Mutating an antibody Fv against a SnoaL-like domain-containing protein

The starting design is an antibody Fv that sits against a mostly helical surface of its target, a SnoaL-like domain-containing protein from a Nitrososphaerota archaeon.

Target sequence: MRVQEEERQKILSRVMAVPEAISMKNKSRILKMYDSFNPKFSSFEDVPDYSLVDGSRFRRFIEELSEIKSASIDRQKVRLDFLAKDVALVTGVDDWRIETRGRVSKGRSRFTIIFWRRGTWKVIHEHFTRIPRQKDG

Starting design: VH: EVQLQESGPSLVKPSQTLSLTCSVTGDSISGIDWNWIRKFPGNKLEYMGYIDDKGSPEYSPSLKSRISITRDTSKNQHYLQLNSVTSEDTATYYCASSDDDLGWSLYYWGQGTTLTVSS VL: DIVMTQSHKFMSTSVGHRVSITCKASQDIKSYLAWYQQKPGQSPKLLIYWAKIRKTGVPDRFTGSGSGTDFTLTISNVQSEDLADYFCQQSYTDSLTFGGGTKLEIK

Predicted starting complex, target first:
């Protein structure tokens, strides 16, 4: 149905807009795409101490984006499934490179993102898990 | 369905403050960003700014020193104030809604209200 | 600000023909581009967002294409009701900007 296809395209466009907003360090856009004032919001970020992050801590992470020099995120293998008319599950893989204070970090992570439409589609939960590098030997 | 209607004076004198109201019917203003746009004589559109669902405004840099966008959620209304107007502010003013799902595009538009700045 | 340029202020065509309206951005805006139609005496209406996605209810004869700096709105099988001004608009930055518009006339 064309209506469901349009909703699918909206979510997929937003899935790609998140890493672009991070690379632009556009805090306002990132925060608009996340339902971080919703008490149900939570996140598992791929950083120590790997704790569950609530909305206020997530907003502090976003405020700290000014401290990075550059970010490059190649989001790929995106799959979207509607669990309900207003709930979508998105999975995929990121190849990323982040530069801070002259230090470069690179990695590959799996992600799981739940979008909930309350007016607009916003992230209500995300989970990033680092894919370890294969170091044989 | 959401409907938007602009209201306010059609004539304002130079140096005064332009004040316009956008009234929204059909849906709650919660969860949607509300924008102001104007169209000059000569057919040019200019984006002015928005206020989000948390009451936080953002303004176009060219207008930032003169513009204020506010809201009253109990009345389903948004307000535009533009200080120190000149004849260059003569335009048709629109309020419009945007949905972040649509790439920050402007989905619902009011009918527009023409405001002339003249002595 | 990002300058959006529509090089043709006027274009003329006939019913049943195909027309392409162009829009050029002063910098790479990825796919953050919308197209609007404004018929005489009416407010603008959204046609295309994310450069290529047709808004629900917009006829299939309207097609958006391009990315980066060069974008095109193509109207196939033009109808008499397509007489309008057409505007592009970038949303790559929070300082949204519009193109100067292209008036489509139907012979």
């Amino acid at each position: 149905m064309r209506v469901q296809e349009e909703e699918r395209q909206k979510i997929l466009s937003r899935v790609m807009a998140v890493p672009e907003a991070i690379s632009m360090k556009n805090k306002s856009r990132i925060l608009k795409m996340y339902d971080s004032f919703n008490p149900k919001f939570s996140s598992f970020e791929d950083v120590p101490d790997y704790s569950l992050v609530d909305g206020s801590r997530f907003r502090r992470f976003i405020e700290e984006l000014s401290e990075i020099k550059s970010a490059s995120i190649d989001r790929q293998k995106v799959r979207l499934d509607f669990l309900a008319k207003d709930v979508a599950l998105v999975t995929g893989v990121d190849d990323w490179r982040i530069e801070t204070r002259g230090r470069v970090s690179k990695g590959r992570s799996r992600f799981t993102i739940i979008f909930w439409r309350r007016g607009t589609w916003k992230v209500i939960h995300e989970h990033f898990t680092r894919i370890p590098r294969q170091k044989d030997g | 369905e959401v409907q938007l209607q602009e209201s306010g004076p059609s004539l304002v004198k130079p140096s005064q403050t332009l004040s316009l109201t956008c009234s929204v019917t059909g849906d709650s203003i919660s969860g949607i960003d509300w924008n102001w746009i104007r169209k000059f004589p000569g057919n040019k559109l200019e984006y002015m700014g928005y206020i989000d669902d948390k009451g936080s405004p953002e303004y176009s840099p060219s207008l930032k020193s003169r513009i204020s966008i506010t809201r009253d959620t109990s009345k389903n209304q948004h307000y535009l104030q533009l200080n120190s107007v000149t004849s260059e502010d003569t335009a048709t003013y629109y309020c419009a809604s945007s949905d972040d799902d649509l790439g920050w595009s402007l989905y619902y538009w009011g009918q527009g209200t023409t405001l002339t700045v003249s002595s | 600000d990002i300058v959006m340029t529509q090089s043709h202020k006027f274009m003329s065509t006939s019913v049943g023909h195909r027309v392409s309206i162009t829009c050029k951005a002063s910098q790479d805006i990825k796919s953050y581009l919308a197209w609007y139609q404004q018929k005489p005496g009416q407010s603008p209406k959204l046609l295309i967002y994310w450069a290529k996605i047709r808004k629900t209810g917009v006829p299939d004869r309207f097609t958006g294409s391009g990315s980066g700096t060069d974008f095109t709105l193509t109207i196939s099988n033009v109808q008499s009701e397509d007489l309008a001004d057409y505007f592009c608009q970038q949303s790559y930055t929070d300082s949204l900007t519009f193109g100067g518009g292209t008036k489509l006339e139907i012979k």

Every structure and effect described here comes from computational prediction, not measurement. Residues are numbered sequentially along each chain, without an antibody numbering scheme.

Heavy-chain Asp33 and Asp101 form salt bridges with target Lys32 and Arg14, respectively, while heavy-chain Trp104 rests on target Arg29 and Met33. Light-chain Tyr32 hydrogen-bonds to target Glu20, light-chain Trp50 covers target Ser13 and Ala17, and light-chain Asp94 pairs with target Arg29. This design begins as the current lead.

Problem: What happens to affinity when heavy-chain D33Q and light-chain S91Y are introduced?

Solution: Predicted affinity falls. Heavy-chain Asp33 paired with target Lys32, and light-chain Ser91 made a backbone hydrogen bond to target Arg29. The mutant cannot be placed reliably, so lost charge and added bulk are only possible causes.

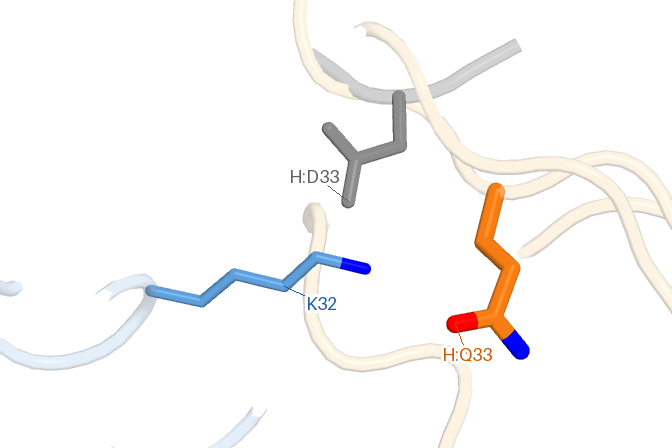
Heavy-chain D33Q beside target Lys32, with the old side chain gray, the new one orange and the target blue. Here and below, any dashes link polar atoms that lie close in one sampled model; the description keeps to bonds found in a majority of the models.

Problem: Would heavy-chain Y50W strengthen the binder's grip?

Solution: Yes, it strengthens predicted binding, and this mutant becomes the current lead. In CDR-H2, the tyrosine only grazed target Ser28 and the tryptophan holds no consistent contact, so the contacts leave the gain unexplained.

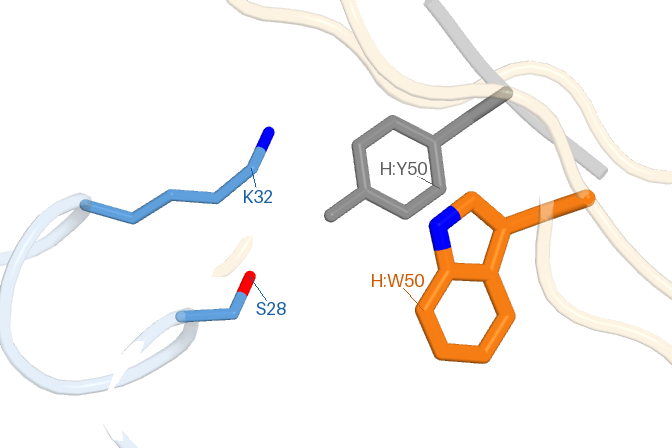
Heavy-chain Y50W with target Ser28 and Lys32.

Problem: How would you characterise the effect of heavy-chain L102Q and W104Q?

Solution: Very unfavourable: modelled binding suffers greatly. In CDR-H3, Leu102 brushed target Lys10, and Trp104 lay against target Arg29 and Met33. No dependable binding arrangement emerges, perhaps because two glutamines offer too little hydrophobic surface.

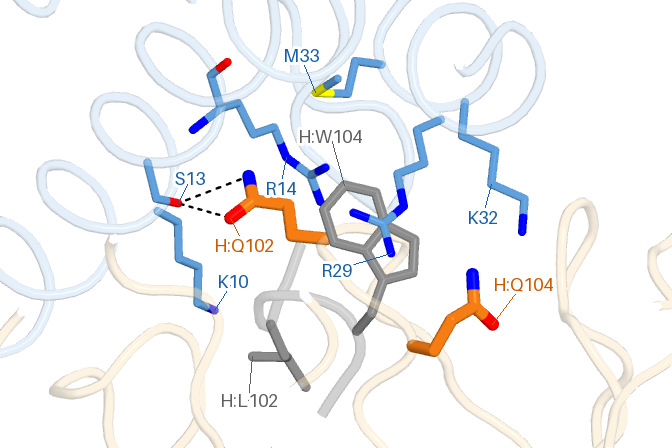
Heavy-chain L102Q and W104Q with target Lys10, Arg29 and Met33.

Problem: What, in summary, do heavy-chain D100T and light-chain Y32H do to binding?

Solution: Predicted binding is greatly reduced. In the current lead, heavy-chain Asp100 forms a salt bridge with target Arg14, and light-chain Tyr32 leans on and hydrogen-bonds to target Glu20. The mutant's placement is uncertain, and either mutation could be responsible.

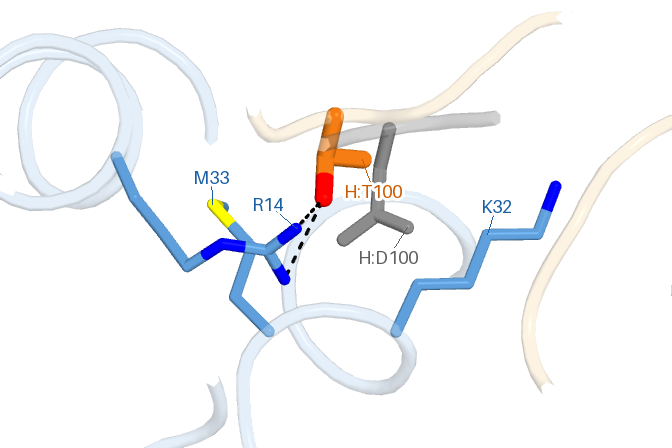
Heavy-chain D100T with target Arg14, Lys32 and Met33.

Problem: Is a mutant with heavy-chain D99S and light-chain Y92F worth synthesizing for tighter binding?

Solution: Likely so: computed binding improves, and both mutations join the current lead. Heavy-chain Asp99 scarcely reached target Thr120, and the serine has no stable partner. Light-chain Phe92 keeps the tyrosine's packing on target Met24 and backbone hydrogen bond to target Arg29, suggesting the hydroxyl is dispensable.

Elsewhere, light-chain Arg54 no longer sits near the like-charged target Arg2, but two salt bridges disappear: light-chain Asp60 to target Arg2, and heavy-chain Asp101 to target Arg14. The source of the gain is unclear.

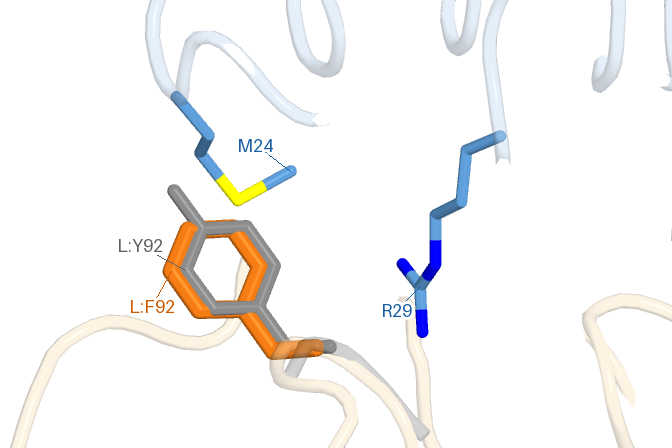
Light-chain Y92F with target Met24 and Arg29.

Problem: Is binding diminished or enhanced by heavy-chain D33R?

Solution: It is predicted to be sharply diminished. The CDR-H1 aspartate paired with target Lys32, whereas the mutant finds no convincing fit. Arginine plausibly turns that attraction into repulsion.

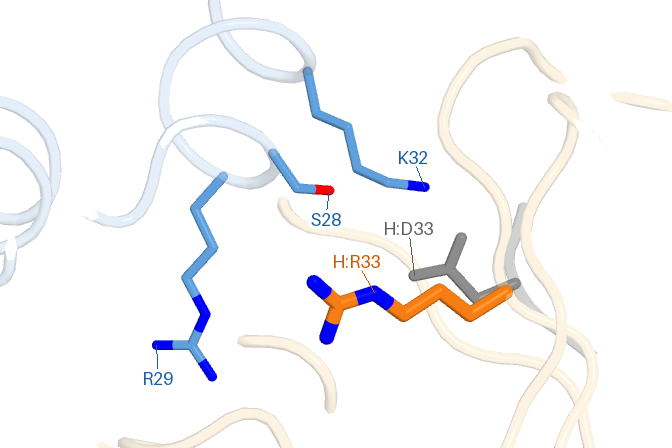
Heavy-chain D33R, laid onto the earlier design's pose, with target Ser28, Arg29 and Lys32.

Problem: What happens to affinity with heavy-chain W50Y and G103E?

Solution: Modelled affinity falls. Heavy-chain Trp50 now rests on target Lys32 in the current lead, a contact tyrosine gives up. Heavy-chain Glu103 forms a salt bridge with target Arg14, where glycine had no lasting contact, but heavy-chain Asp100 loses its own bridge to that arginine, so the acids may compete. Among other shifts, heavy-chain Asp101 gains a bridge to target Lys10, and light-chain Tyr49 loses a hydrogen bond to target Glu6.

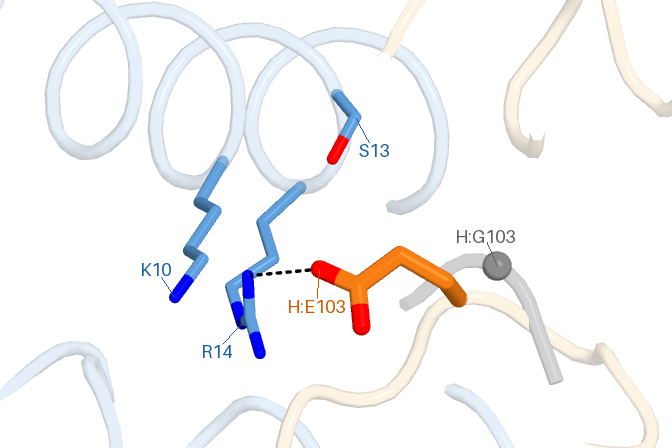
Heavy-chain G103E with target Lys10, Ser13 and Arg14.

Problem: Would light-chain Y32H and T93V strengthen the grip?

Solution: No, the predicted grip weakens greatly. Light-chain His32 keeps the hydrogen bond to target Glu20 but loses the tyrosine's packing there. Light-chain position 93 only skims target Arg29 before and after. The smaller ring may be the cause, though neither mutation is tested alone.

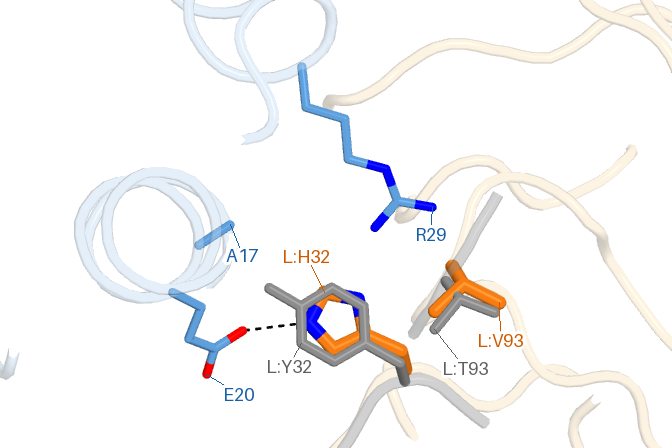
Light-chain Y32H and T93V with target Ala17, Glu20 and Arg29.

Problem: How would you characterise heavy-chain D101S combined with light-chain D94F?

Solution: Very unfavourable: computed binding suffers badly, leaving no trustworthy placement. Heavy-chain Asp101 lay against target Thr120, while light-chain Asp94 hydrogen-bonded to target Asn26 and paired with target Arg29. Removing two acids probably suits this basic surface poorly.

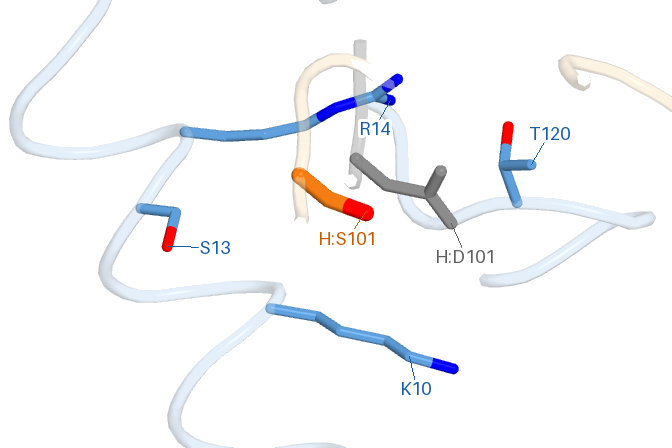
Heavy-chain D101S with target Lys10, Arg14 and Thr120.

Problem: What is the binding consequence of heavy-chain W50Y with light-chain Y32W?

Solution: Predicted binding is greatly enhanced, and this mutant becomes the current lead. Heavy-chain position 50 loses its contact with target Lys32. In CDR-L1, where tyrosine engaged only target Glu20, tryptophan keeps a hydrogen bond to it and spreads across target Ala17, Met24 and Arg29. Its indole offers both a hydrogen-bond donor and a broader face, a plausible advantage that this double mutant does not isolate.

Salt bridges also appear from heavy-chain Asp53 to target Lys32, and from heavy-chain Asp101 to target Lys10 and Arg14.

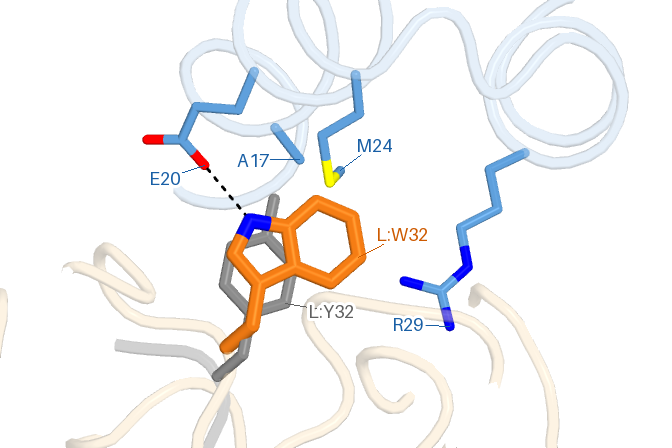
Light-chain Y32W with target Ala17, Glu20, Met24 and Arg29.

Problem: Is light-chain K30Y worth synthesizing for tighter binding?

Solution: No, it is expected to bind worse. Tyrosine rests on target Glu20, as lysine did, and adds a hydrogen bond to target Ser23. Losses elsewhere may outweigh that: light-chain Trp32 leaves target Met24, light-chain Phe92 loses its backbone bond to target Arg29, and heavy-chain Asp53 loses its bridge to target Lys32.

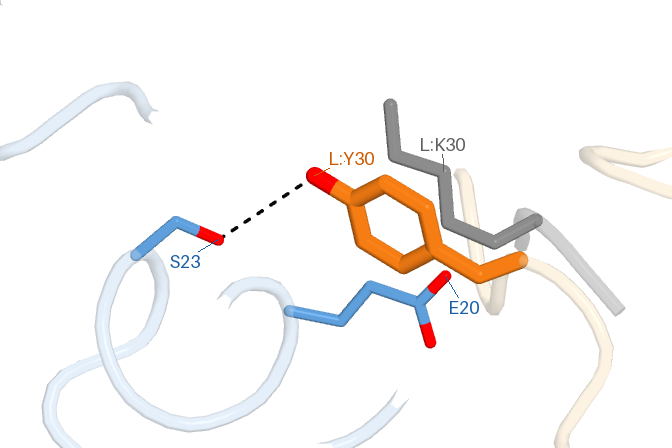
Light-chain K30Y with target Glu20 and Ser23.

Problem: Is binding diminished or enhanced by light-chain W50L?

Solution: Modelled binding is severely diminished. The CDR-L2 tryptophan covered target Ser13 and Ala17, and the mutant has no well-defined position on the target. Leucine is probably too small to cover these short side chains as well.

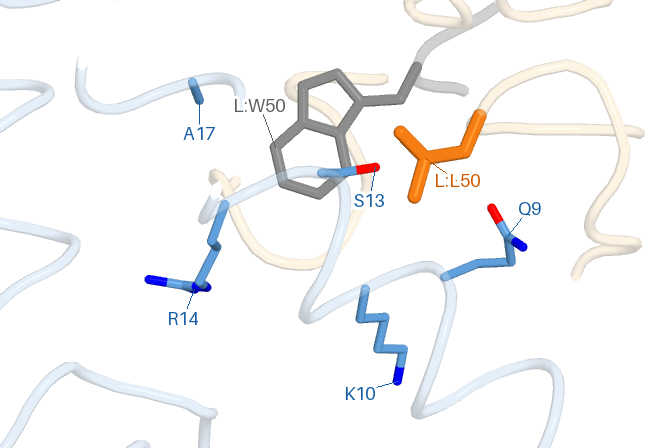
Light-chain W50L with target Ser13, Arg14 and Ala17.

Problem: What happens to affinity with heavy-chain D33W and light-chain W50Y?

Solution: Predicted affinity falls steeply. Heavy-chain Trp33 lies against target Lys32 but cannot keep the salt bridge, although heavy-chain Asp52 forms one instead. Light-chain Tyr50 still covers target Ser13 and Ala17, adding hydrogen bonds to the target's Ala17 backbone and Glu20. Meanwhile, heavy-chain Asp101 loses its bridge to target Arg14, and light-chain Asp94 its bond to target Asn26. The new bonds apparently fail to compensate, and neither mutation can be blamed separately.

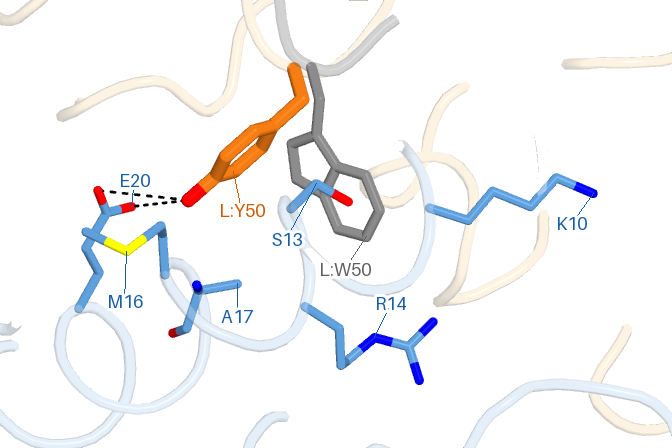
Light-chain W50Y with target Ser13, Ala17 and Glu20.

Problem: Would heavy-chain W104N strengthen the grip?

Solution: No, it weakens the computed grip. Tryptophan spanned target Arg29, Lys32 and Met33, whereas asparagine just grazes that arginine, so lost packing is the likely cause. Salt bridges from heavy-chain Asp53 to target Lys32 and from heavy-chain Asp100 to target Lys122 also vanish.

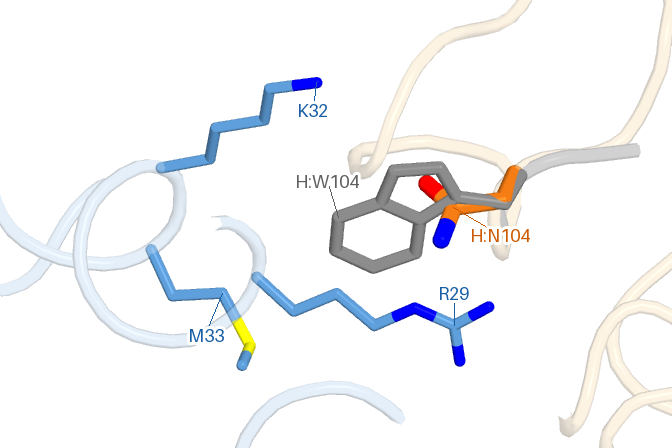
Heavy-chain W104N with target Arg29, Lys32 and Met33.

The best design overall carries heavy-chain D99S and light-chain Y32W and Y92F, with heavy-chain position 50 back at tyrosine. It is predicted to bind far better than the start, through a confidently modelled interface.

Final design: VH: EVQLQESGPSLVKPSQTLSLTCSVTGDSISGIDWNWIRKFPGNKLEYMGYIDDKGSPEYSPSLKSRISITRDTSKNQHYLQLNSVTSEDTATYYCASSSDDLGWSLYYWGQGTTLTVSS VL: DIVMTQSHKFMSTSVGHRVSITCKASQDIKSWLAWYQQKPGQSPKLLIYWAKIRKTGVPDRFTGSGSGTDFTLTISNVQSEDLADYFCQQSFTDSLTFGGGTKLEIK

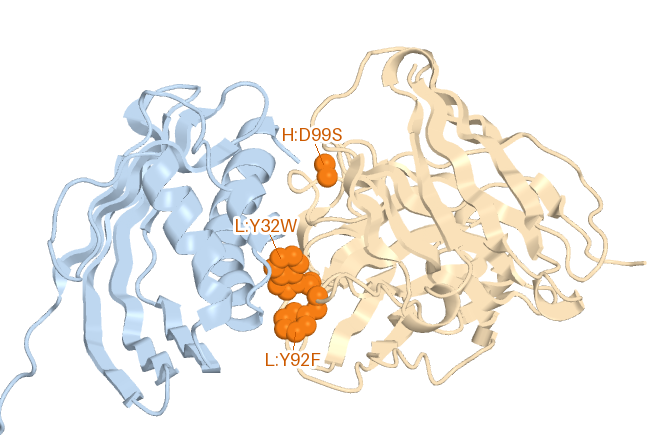
The final complex, with the target pale blue, the binder pale orange and side chains that differ from the start as orange spheres.

Against this target, the predictions favor acids facing its basic residues: aspartates at heavy-chain 33 and 53 for target Lys32, at heavy-chain 100 and 101 for target Lys10, Arg14 and Lys122, and at light-chain 94 for target Arg29. They also favor broad aromatic surfaces: tryptophans at light-chain 32 and 50 and heavy-chain 104 along the target's helices, and phenylalanine at light-chain 92 on target Met24.

They argue against shrinking those tryptophans, placing a positive charge at heavy-chain 33, or removing the contacting acids. An added hydrogen bond or salt bridge is no assurance of better predicted binding when existing contacts are lost alongside it.